Client: My target is an archaeal aldehyde ferredoxin oxidoreductase C-terminal domain-containing protein, possibly just one domain of it: MTRDYRDIGSGKVLSINISGNEFLGKITLGLWDKLGFAPKTEEDCKIVGRICRNYLKYQEWQEYSSFKYFQEKCGLEKLSKYDIEWLEEVADFFENAKGIDPDY

The starting binder is this nanobody: EVQLVESGGGLVQPGGSLRLSCAASGFPIYRAAMSWVRQAPGKGLEWIGRILQAGMTRYNPSLKSLVTISRDNSKNTLYLQMNSLRAEDTATYYCAKGPSGFGGSSDDDYDAEYWGQGTTVTVSS

The predicted pose of the binder on its target:
């Protein structure tokens, strides 16, 4: 099921599909699931955003062996151009969020 | 059924400005990556840019200073603002719907699920 996330600070909405939800579960090592697929506080949003941002940095990093090991451990594939842009937007959204509207 | 209908094209003088609209139906526009693409007479497609689900934009570097992509989620409408128009900006302008989230496998800026029929802009004296 696709879920819509509204930032209570900016009013911006981010939509996350089933595959995106599963990906976030993997790269956060289950934290996303523990948060009920919705970080409610500013602090939890920043943690999720930082994890997304760090994954993007590792994707670009020249130390290929460290990143490759992480991908193998988590069962992850190389991101397409579109998926990189998607994750950049997700990182920006949560890094700047004040919390997710529970009633949206 | 997904439909994209562009409007706002027409004749405009060099140096002028124009805002194109793309009315979307069949899906909430904020749930998909949306692109603008143009095709000048006798030329191939030229990708202009895209707006992502939460509003982040990406632009063709050669056009970045001339165009702005925005949208109005309450009207389910995508916009393209064009400024300082020149004769070479004469083209048919298309809006296009990209993937609705993670798992889109495309590395191609021109890969879209649905296209509008286009609106024609003519820049002439």
């Amino acid at each position: 099921m696709t879920r819509d996330y509204r930032d209570i600070g900016s009013g911006k909405v981010l939509s996350i599909n089933i595959s995106g939800n599963e990906f976030l579960g993997k790269i956060t090592l289950g934290l996303w699931d523990k948060l009920g697929f919705a970080p409610k506080t500013e602090e939890d949003c920043k943690i999720v955003g930082r994890i997304c941002r760090n994954y993007l940095k590792y994707q670009e990093w020249q130390e290929y062996s460290s990143f490759k090991y992480f991908q193998e451990k988590c069962g992850l594939e190389k991101l397409s151009k579109y998926d990189i842009e998607w994750l950049e937007e997700v990182a920006d959204f949560f890094e700047n969020a004040k919390g997710i509207d529970p009633d949206y | 059924e997904v439909q994209l209908v562009e409007s706002g094209g027409g004749l405009v003088q060099p140096g002028g400005s124009l805002r194109l609209s793309c009315a979307a139906s069949g899906f909430p526009i904020y749930r998909a990556a949306m692109s603008w693409v143009r095709q000048a007479p006798g030329k191939g497609l030229e990708w202009i840019g895209r707006i992502l689900q939460a509003g982040m934009t990406r632009y063709n570097p050669s056009l970045k200073s001339l165009v702005t992509i925005s949208r109005d989620n309450s009207k389910n409408t995508l916009y393209l603002q064009m400024n300082s128009l020149r004769a070479e900006d004469t083209a048919t302008y298309y809006c296009a719907k990209g993937p609705s989230g993670f798992g889109g496998s495309s590395d191609d800026d021109y890969d879209a699920e649905y296209w509008g029929q286009g609106t024609t802009v003519t820049v002439s004296s």

How does it sit?

Consultant: The structures and all shifts in binding are computed, not measured. Numbering runs sequentially along each chain, without an antibody scheme. In CDR1, Y30 and R31 meet target D4. CDR2 lies against the target's acidic helix at E85, E88 and E89. In CDR3, F102 nestles against target F23 and W86, while D109 pairs with target K81.

Client: Binder L52 rests against target E85 and E89. Any binding penalty from L52I?

Consultant: Yes, a large predicted penalty. No reliable pose emerges, but branching nearer the backbone may fit poorly against this helix.

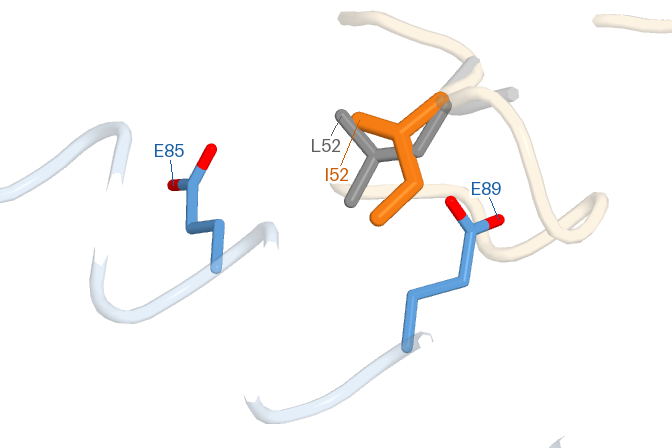
L52I is overlaid on the earlier pose near target E85 and E89, with the old side chain gray, the new orange and target residues blue. Only one of the repeated predictions is pictured each time, with dashes for its possible hydrogen bonds; the text counts only contacts that most of the models share.

Client: Binder Q53 hydrogen-bonds to target Y82 and E89, while S105 in CDR3 grazes target S80. What's the outcome of Q53T/S105Y?

Consultant: No meaningful shift is predicted. T53 touches target S15 and bonds to E89, while Y105 finds no lasting contact. Their separate effects are unresolved, and the pair is dropped.

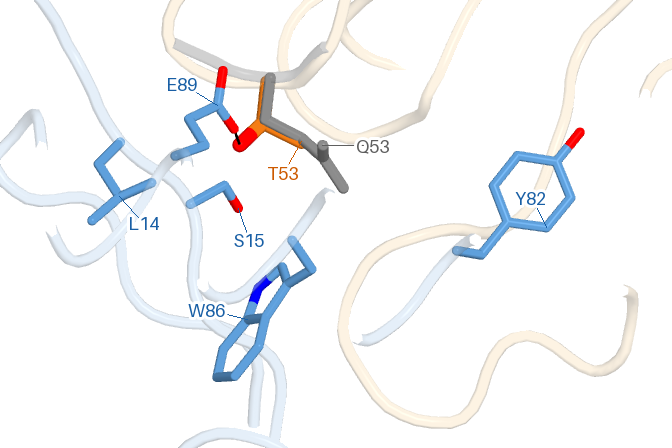
Q53T is shown with target S15, Y82 and E89.

Client: Binder S100 brushes target N17 and Y82. Is S100P better, worse or the same?

Consultant: About the same, as modelled. Proline makes no stable contact, and binder P99 loses its backbone bond to target Y82, apparently at little cost. The starting design stays.

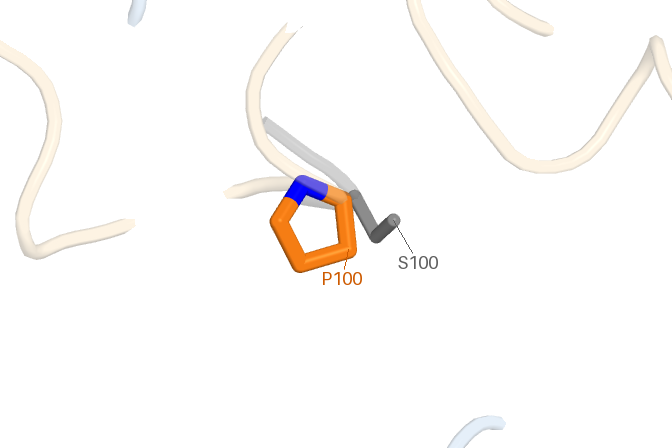
S100P is shown with no target residue close enough to draw.

Client: Back to binder Q53 and its bonds to target Y82 and E89. Does Q53V lose or gain affinity?

Consultant: It loses a great deal of predicted affinity and has no convincing pose. The site may need a side chain capable of hydrogen bonding.

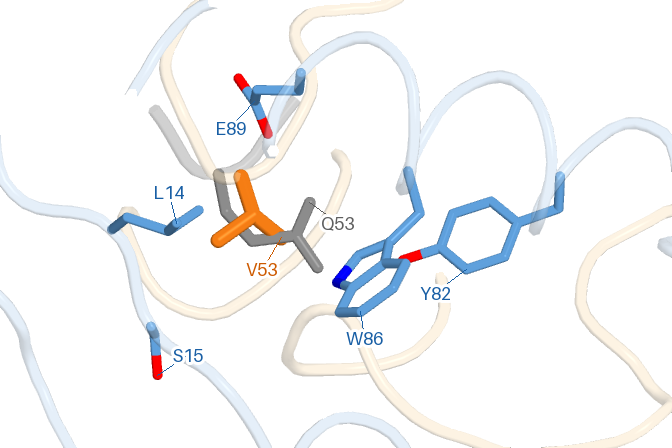
Q53V is overlaid on the earlier pose near target S15, Y82 and E89.

Client: A33 in CDR1 touches target Y82, and G103 in CDR3 makes a backbone bond to target D83. What happens with A33T/G103R?

Consultant: Predicted binding improves, making this the best design so far. T33 has no consistent contact, while R103 keeps the bond and leans on target S19. Binder Q53 switches from target Y82 to S15. The added packing may help, but neither change can be credited alone.

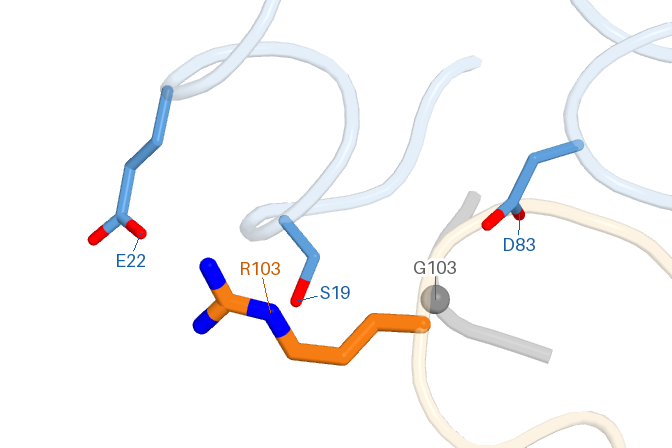
G103R is shown with target S19, E22 and D83.

Client: Binder F102 sits among target S19, G20, F23, D83 and W86. Any penalty from F102I?

Consultant: Yes, a large one is predicted. Isoleucine keeps most neighbours but loses target G20 and the backbone bond to D83. A flat aromatic ring probably fills this space between helices better.

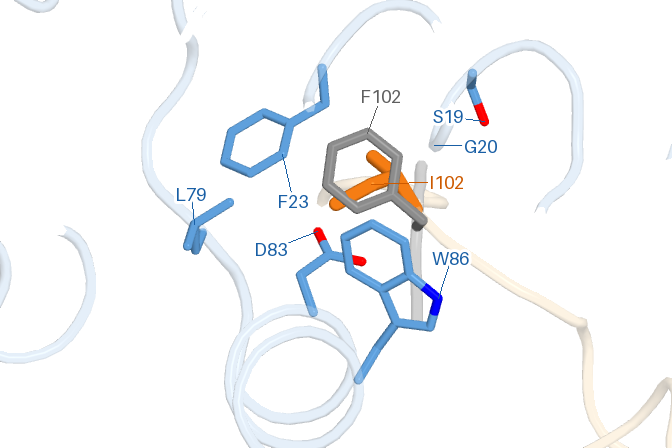
F102I is shown with target S19, G20, F23, D83 and W86.

Client: Binder Q53 now bonds to target S15 and E89. What's the outcome of Q53T alone?

Consultant: A predicted improvement, so it joins A33T/G103R. The contacts are unchanged and don't explain it, though a shorter polar side chain may be easier to hold in place. The earlier neutral result could reflect S105Y or the different background.

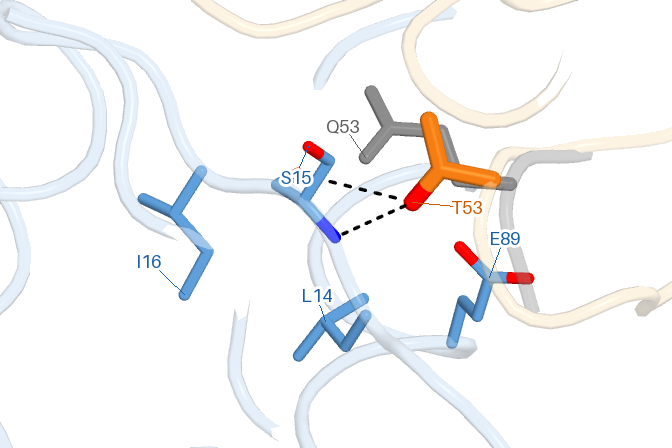
Q53T is shown with target L14, S15, I16 and E89.

Client: Binder A54 tucks against target L14 and E89. Is A54V better, worse or the same as the best design so far?

Consultant: Far worse, by prediction. Valine also reaches target K12 and F93, but the extra bulk probably crowds a snug site.

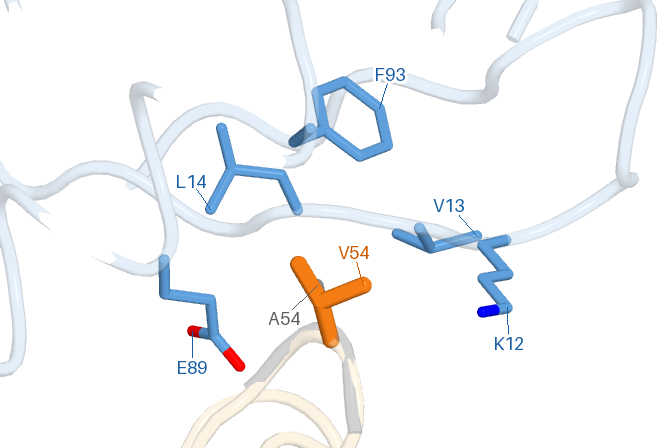
A54V is shown with target K12, L14, E89 and F93.

Client: R50 in CDR2 pairs with target E85 and touches Y82, close to positive K81. Binder G101 skims target Y82, D83 and W86. Does R50Q/G101V lose or gain affinity?

Consultant: It is expected to lose heavily, and no dependable pose results. Removing the salt bridge, crowding the glycine's site, or both could be responsible.

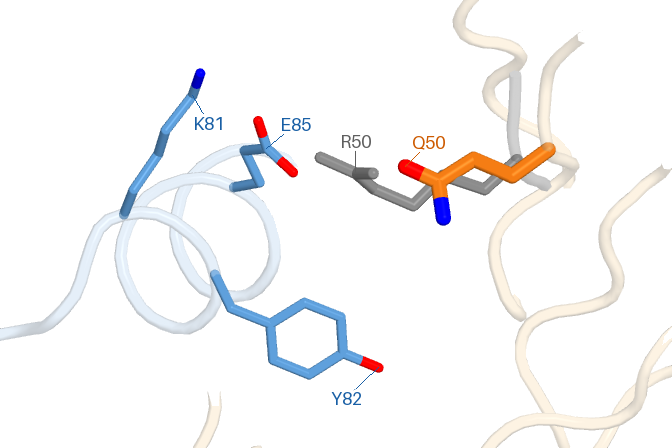
R50Q is shown with target K81, Y82 and E85.

Client: Binder R50 has that bridge to target E85, and binder D107 bonds to target K81's backbone. What happens with R50W/D107E?

Consultant: Modelled binding gets much weaker. W50 lies against target Y82 and E85 without the bridge, and E107 only grazes target S80. Both variants replacing R50 suggest its charge matters, but neither isolates it.

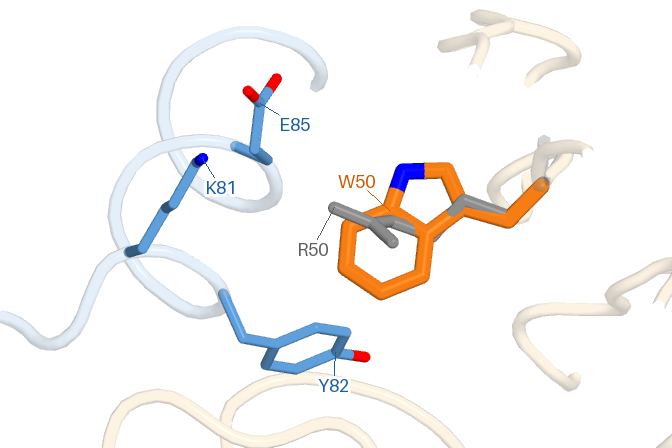
R50W is shown with target K81, Y82 and E85.

Client: Binder R31 forms a salt bridge with target D4 and touches T2 and S15. Any penalty from R31E?

Consultant: Yes, a severe predicted penalty, with no trustworthy pose. Glutamate would probably repel the aspartate that arginine attracts.

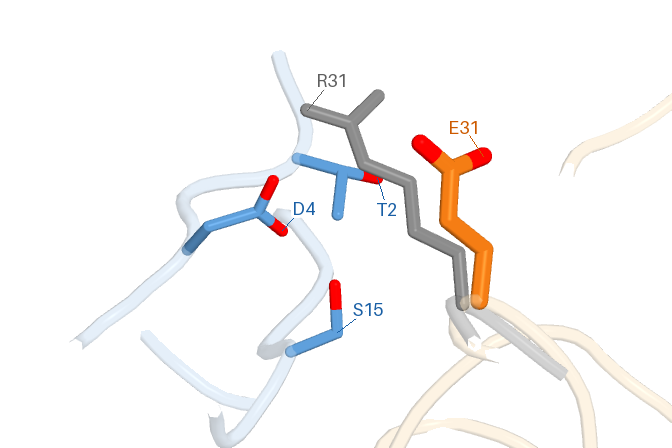
R31E is overlaid on the earlier pose near target T2, D4 and S15.

Client: E113 in CDR3 has no lasting target contact. What's the outcome of E113D?

Consultant: No meaningful computed shift, and it isn't kept. Aspartate preserves the charge and is equally uninvolved, which likely explains that.

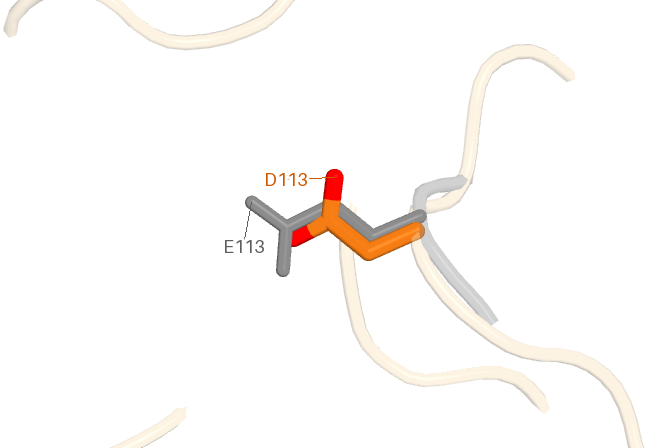
E113D is shown with no target residue within drawing range.

Client: Returning to binder A54, against target L14 and E89, is A54E better, worse or the same?

Consultant: Far worse in the predictions, with the pose uncertain. Like valine it adds bulk, and it may also repel target E89.

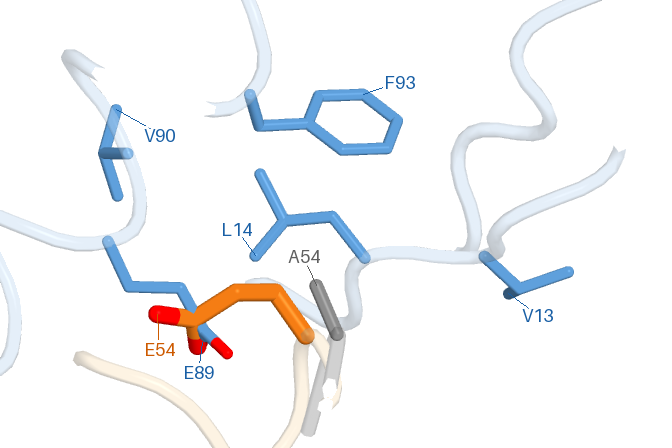
A54E is overlaid on the earlier pose near target L14, E89 and F93.

Client: Does R31N lose or gain affinity, where the binder's arginine pairs with target D4?

Consultant: Predicted affinity falls sharply. Asparagine hydrogen-bonds to target D4 and S15, but neutral bonds apparently cannot replace arginine's charge and reach.

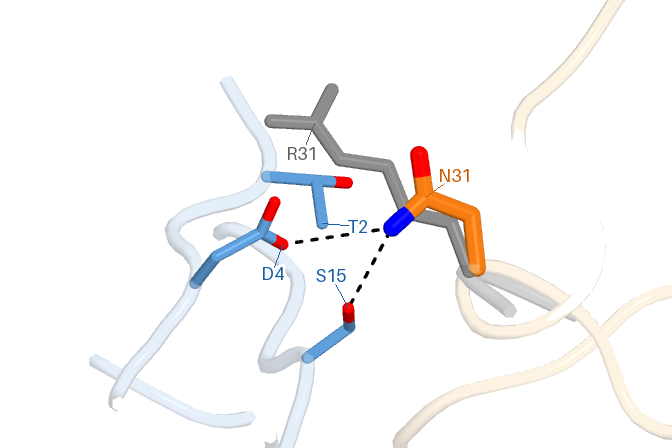
R31N is shown with target T2, D4 and S15.

Client: P99 in CDR3 rests on target Y82. What happens with P99Y?

Consultant: Computed binding gets weaker. Tyrosine finds no steady partner, and binder F102 loses its backbone bond to target D83. Proline may help shape the loop.

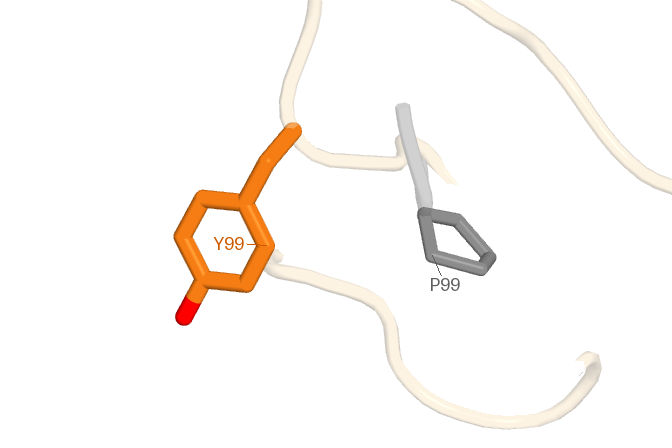
P99Y is shown with the old binder laid onto the new pose and no target residue close enough to draw.

Client: Binder Y30 bonds to target D4 and touches V13, beside binder R31's salt bridge. Any penalty from Y30N/R31S?

Consultant: Yes, a large modelled penalty. N30 merely brushes target V13 and S15, and S31 only S15. Losing arginine could suffice, given the other changes there, but this variant doesn't separate the two.

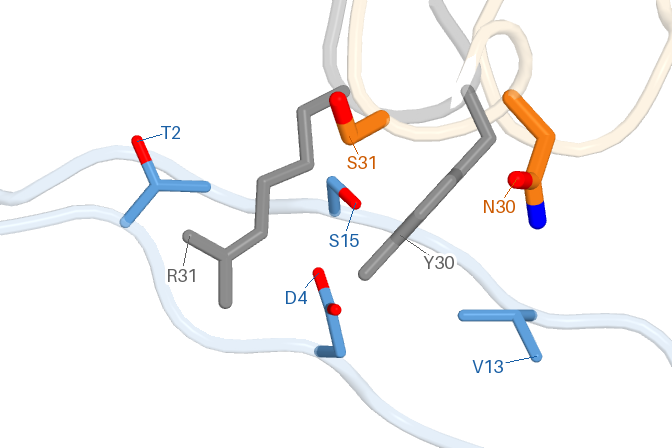
Y30N/R31S is shown with target T2, D4, V13 and S15.

Client: What's the outcome of Y30L, replacing the binder's tyrosine against target D4 and V13?

Consultant: No meaningful shift is expected, so tyrosine stays. Leucine only skims target D4, V13 and S15, suggesting that the ring and its hydrogen bond are dispensable.

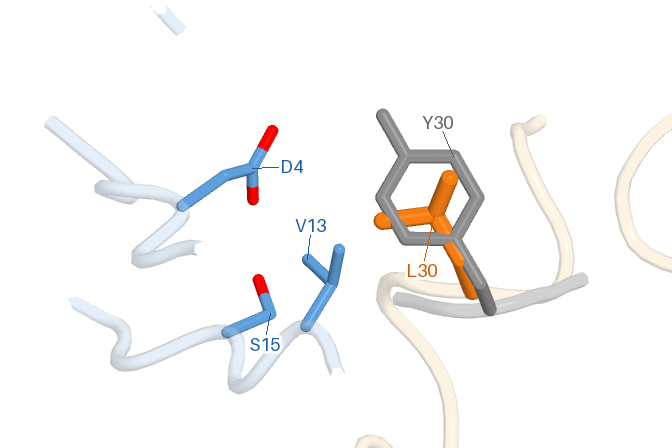
Y30L is shown with target D4, V13 and S15.

Client: Which design is best overall?

Consultant: A33T/Q53T/G103R, predicted to bind far better than the start: EVQLVESGGGLVQPGGSLRLSCAASGFPIYRATMSWVRQAPGKGLEWIGRILTAGMTRYNPSLKSLVTISRDNSKNTLYLQMNSLRAEDTATYYCAKGPSGFRGSSDDDYDAEYWGQGTTVTVSS

In its confidently modelled interface, binder R103 also forms salt bridges with target E77 and D83.

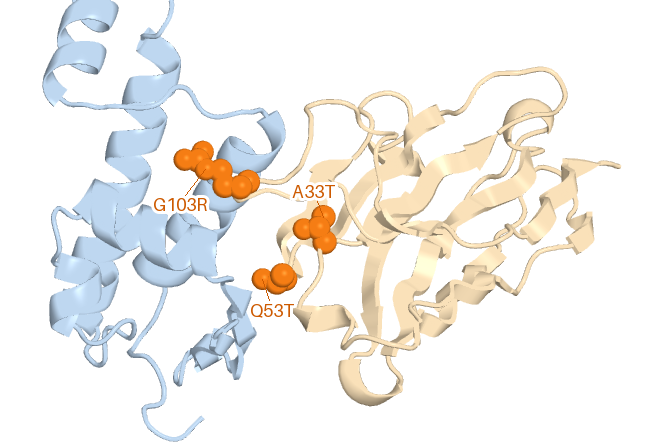
The final complex shows the target in pale blue and the binder in pale orange, with the A33T/Q53T/G103R side chains as orange spheres.

Client: What does this target want from a binder?

Consultant: The predictions favor positive side chains facing its acids. The clearest case is binder R31 at target D4. Binder R50 at target E85 and binder R103 at target E77 and D83 fit the pattern, though their evidence comes from paired changes, R103 arriving with T33.

They also favor a close fit in CDR2, with leucine at 52, small polar threonine at 53 and alanine at 54, plus proline at 99 and aromatic F102 in CDR3. Binder positions 30, 100 and 113 each tolerate the single change tried. Avoid removing the positive charge at 31, enlarging 54, or assuming that a similar hydrophobic residue will do at 52 or 102.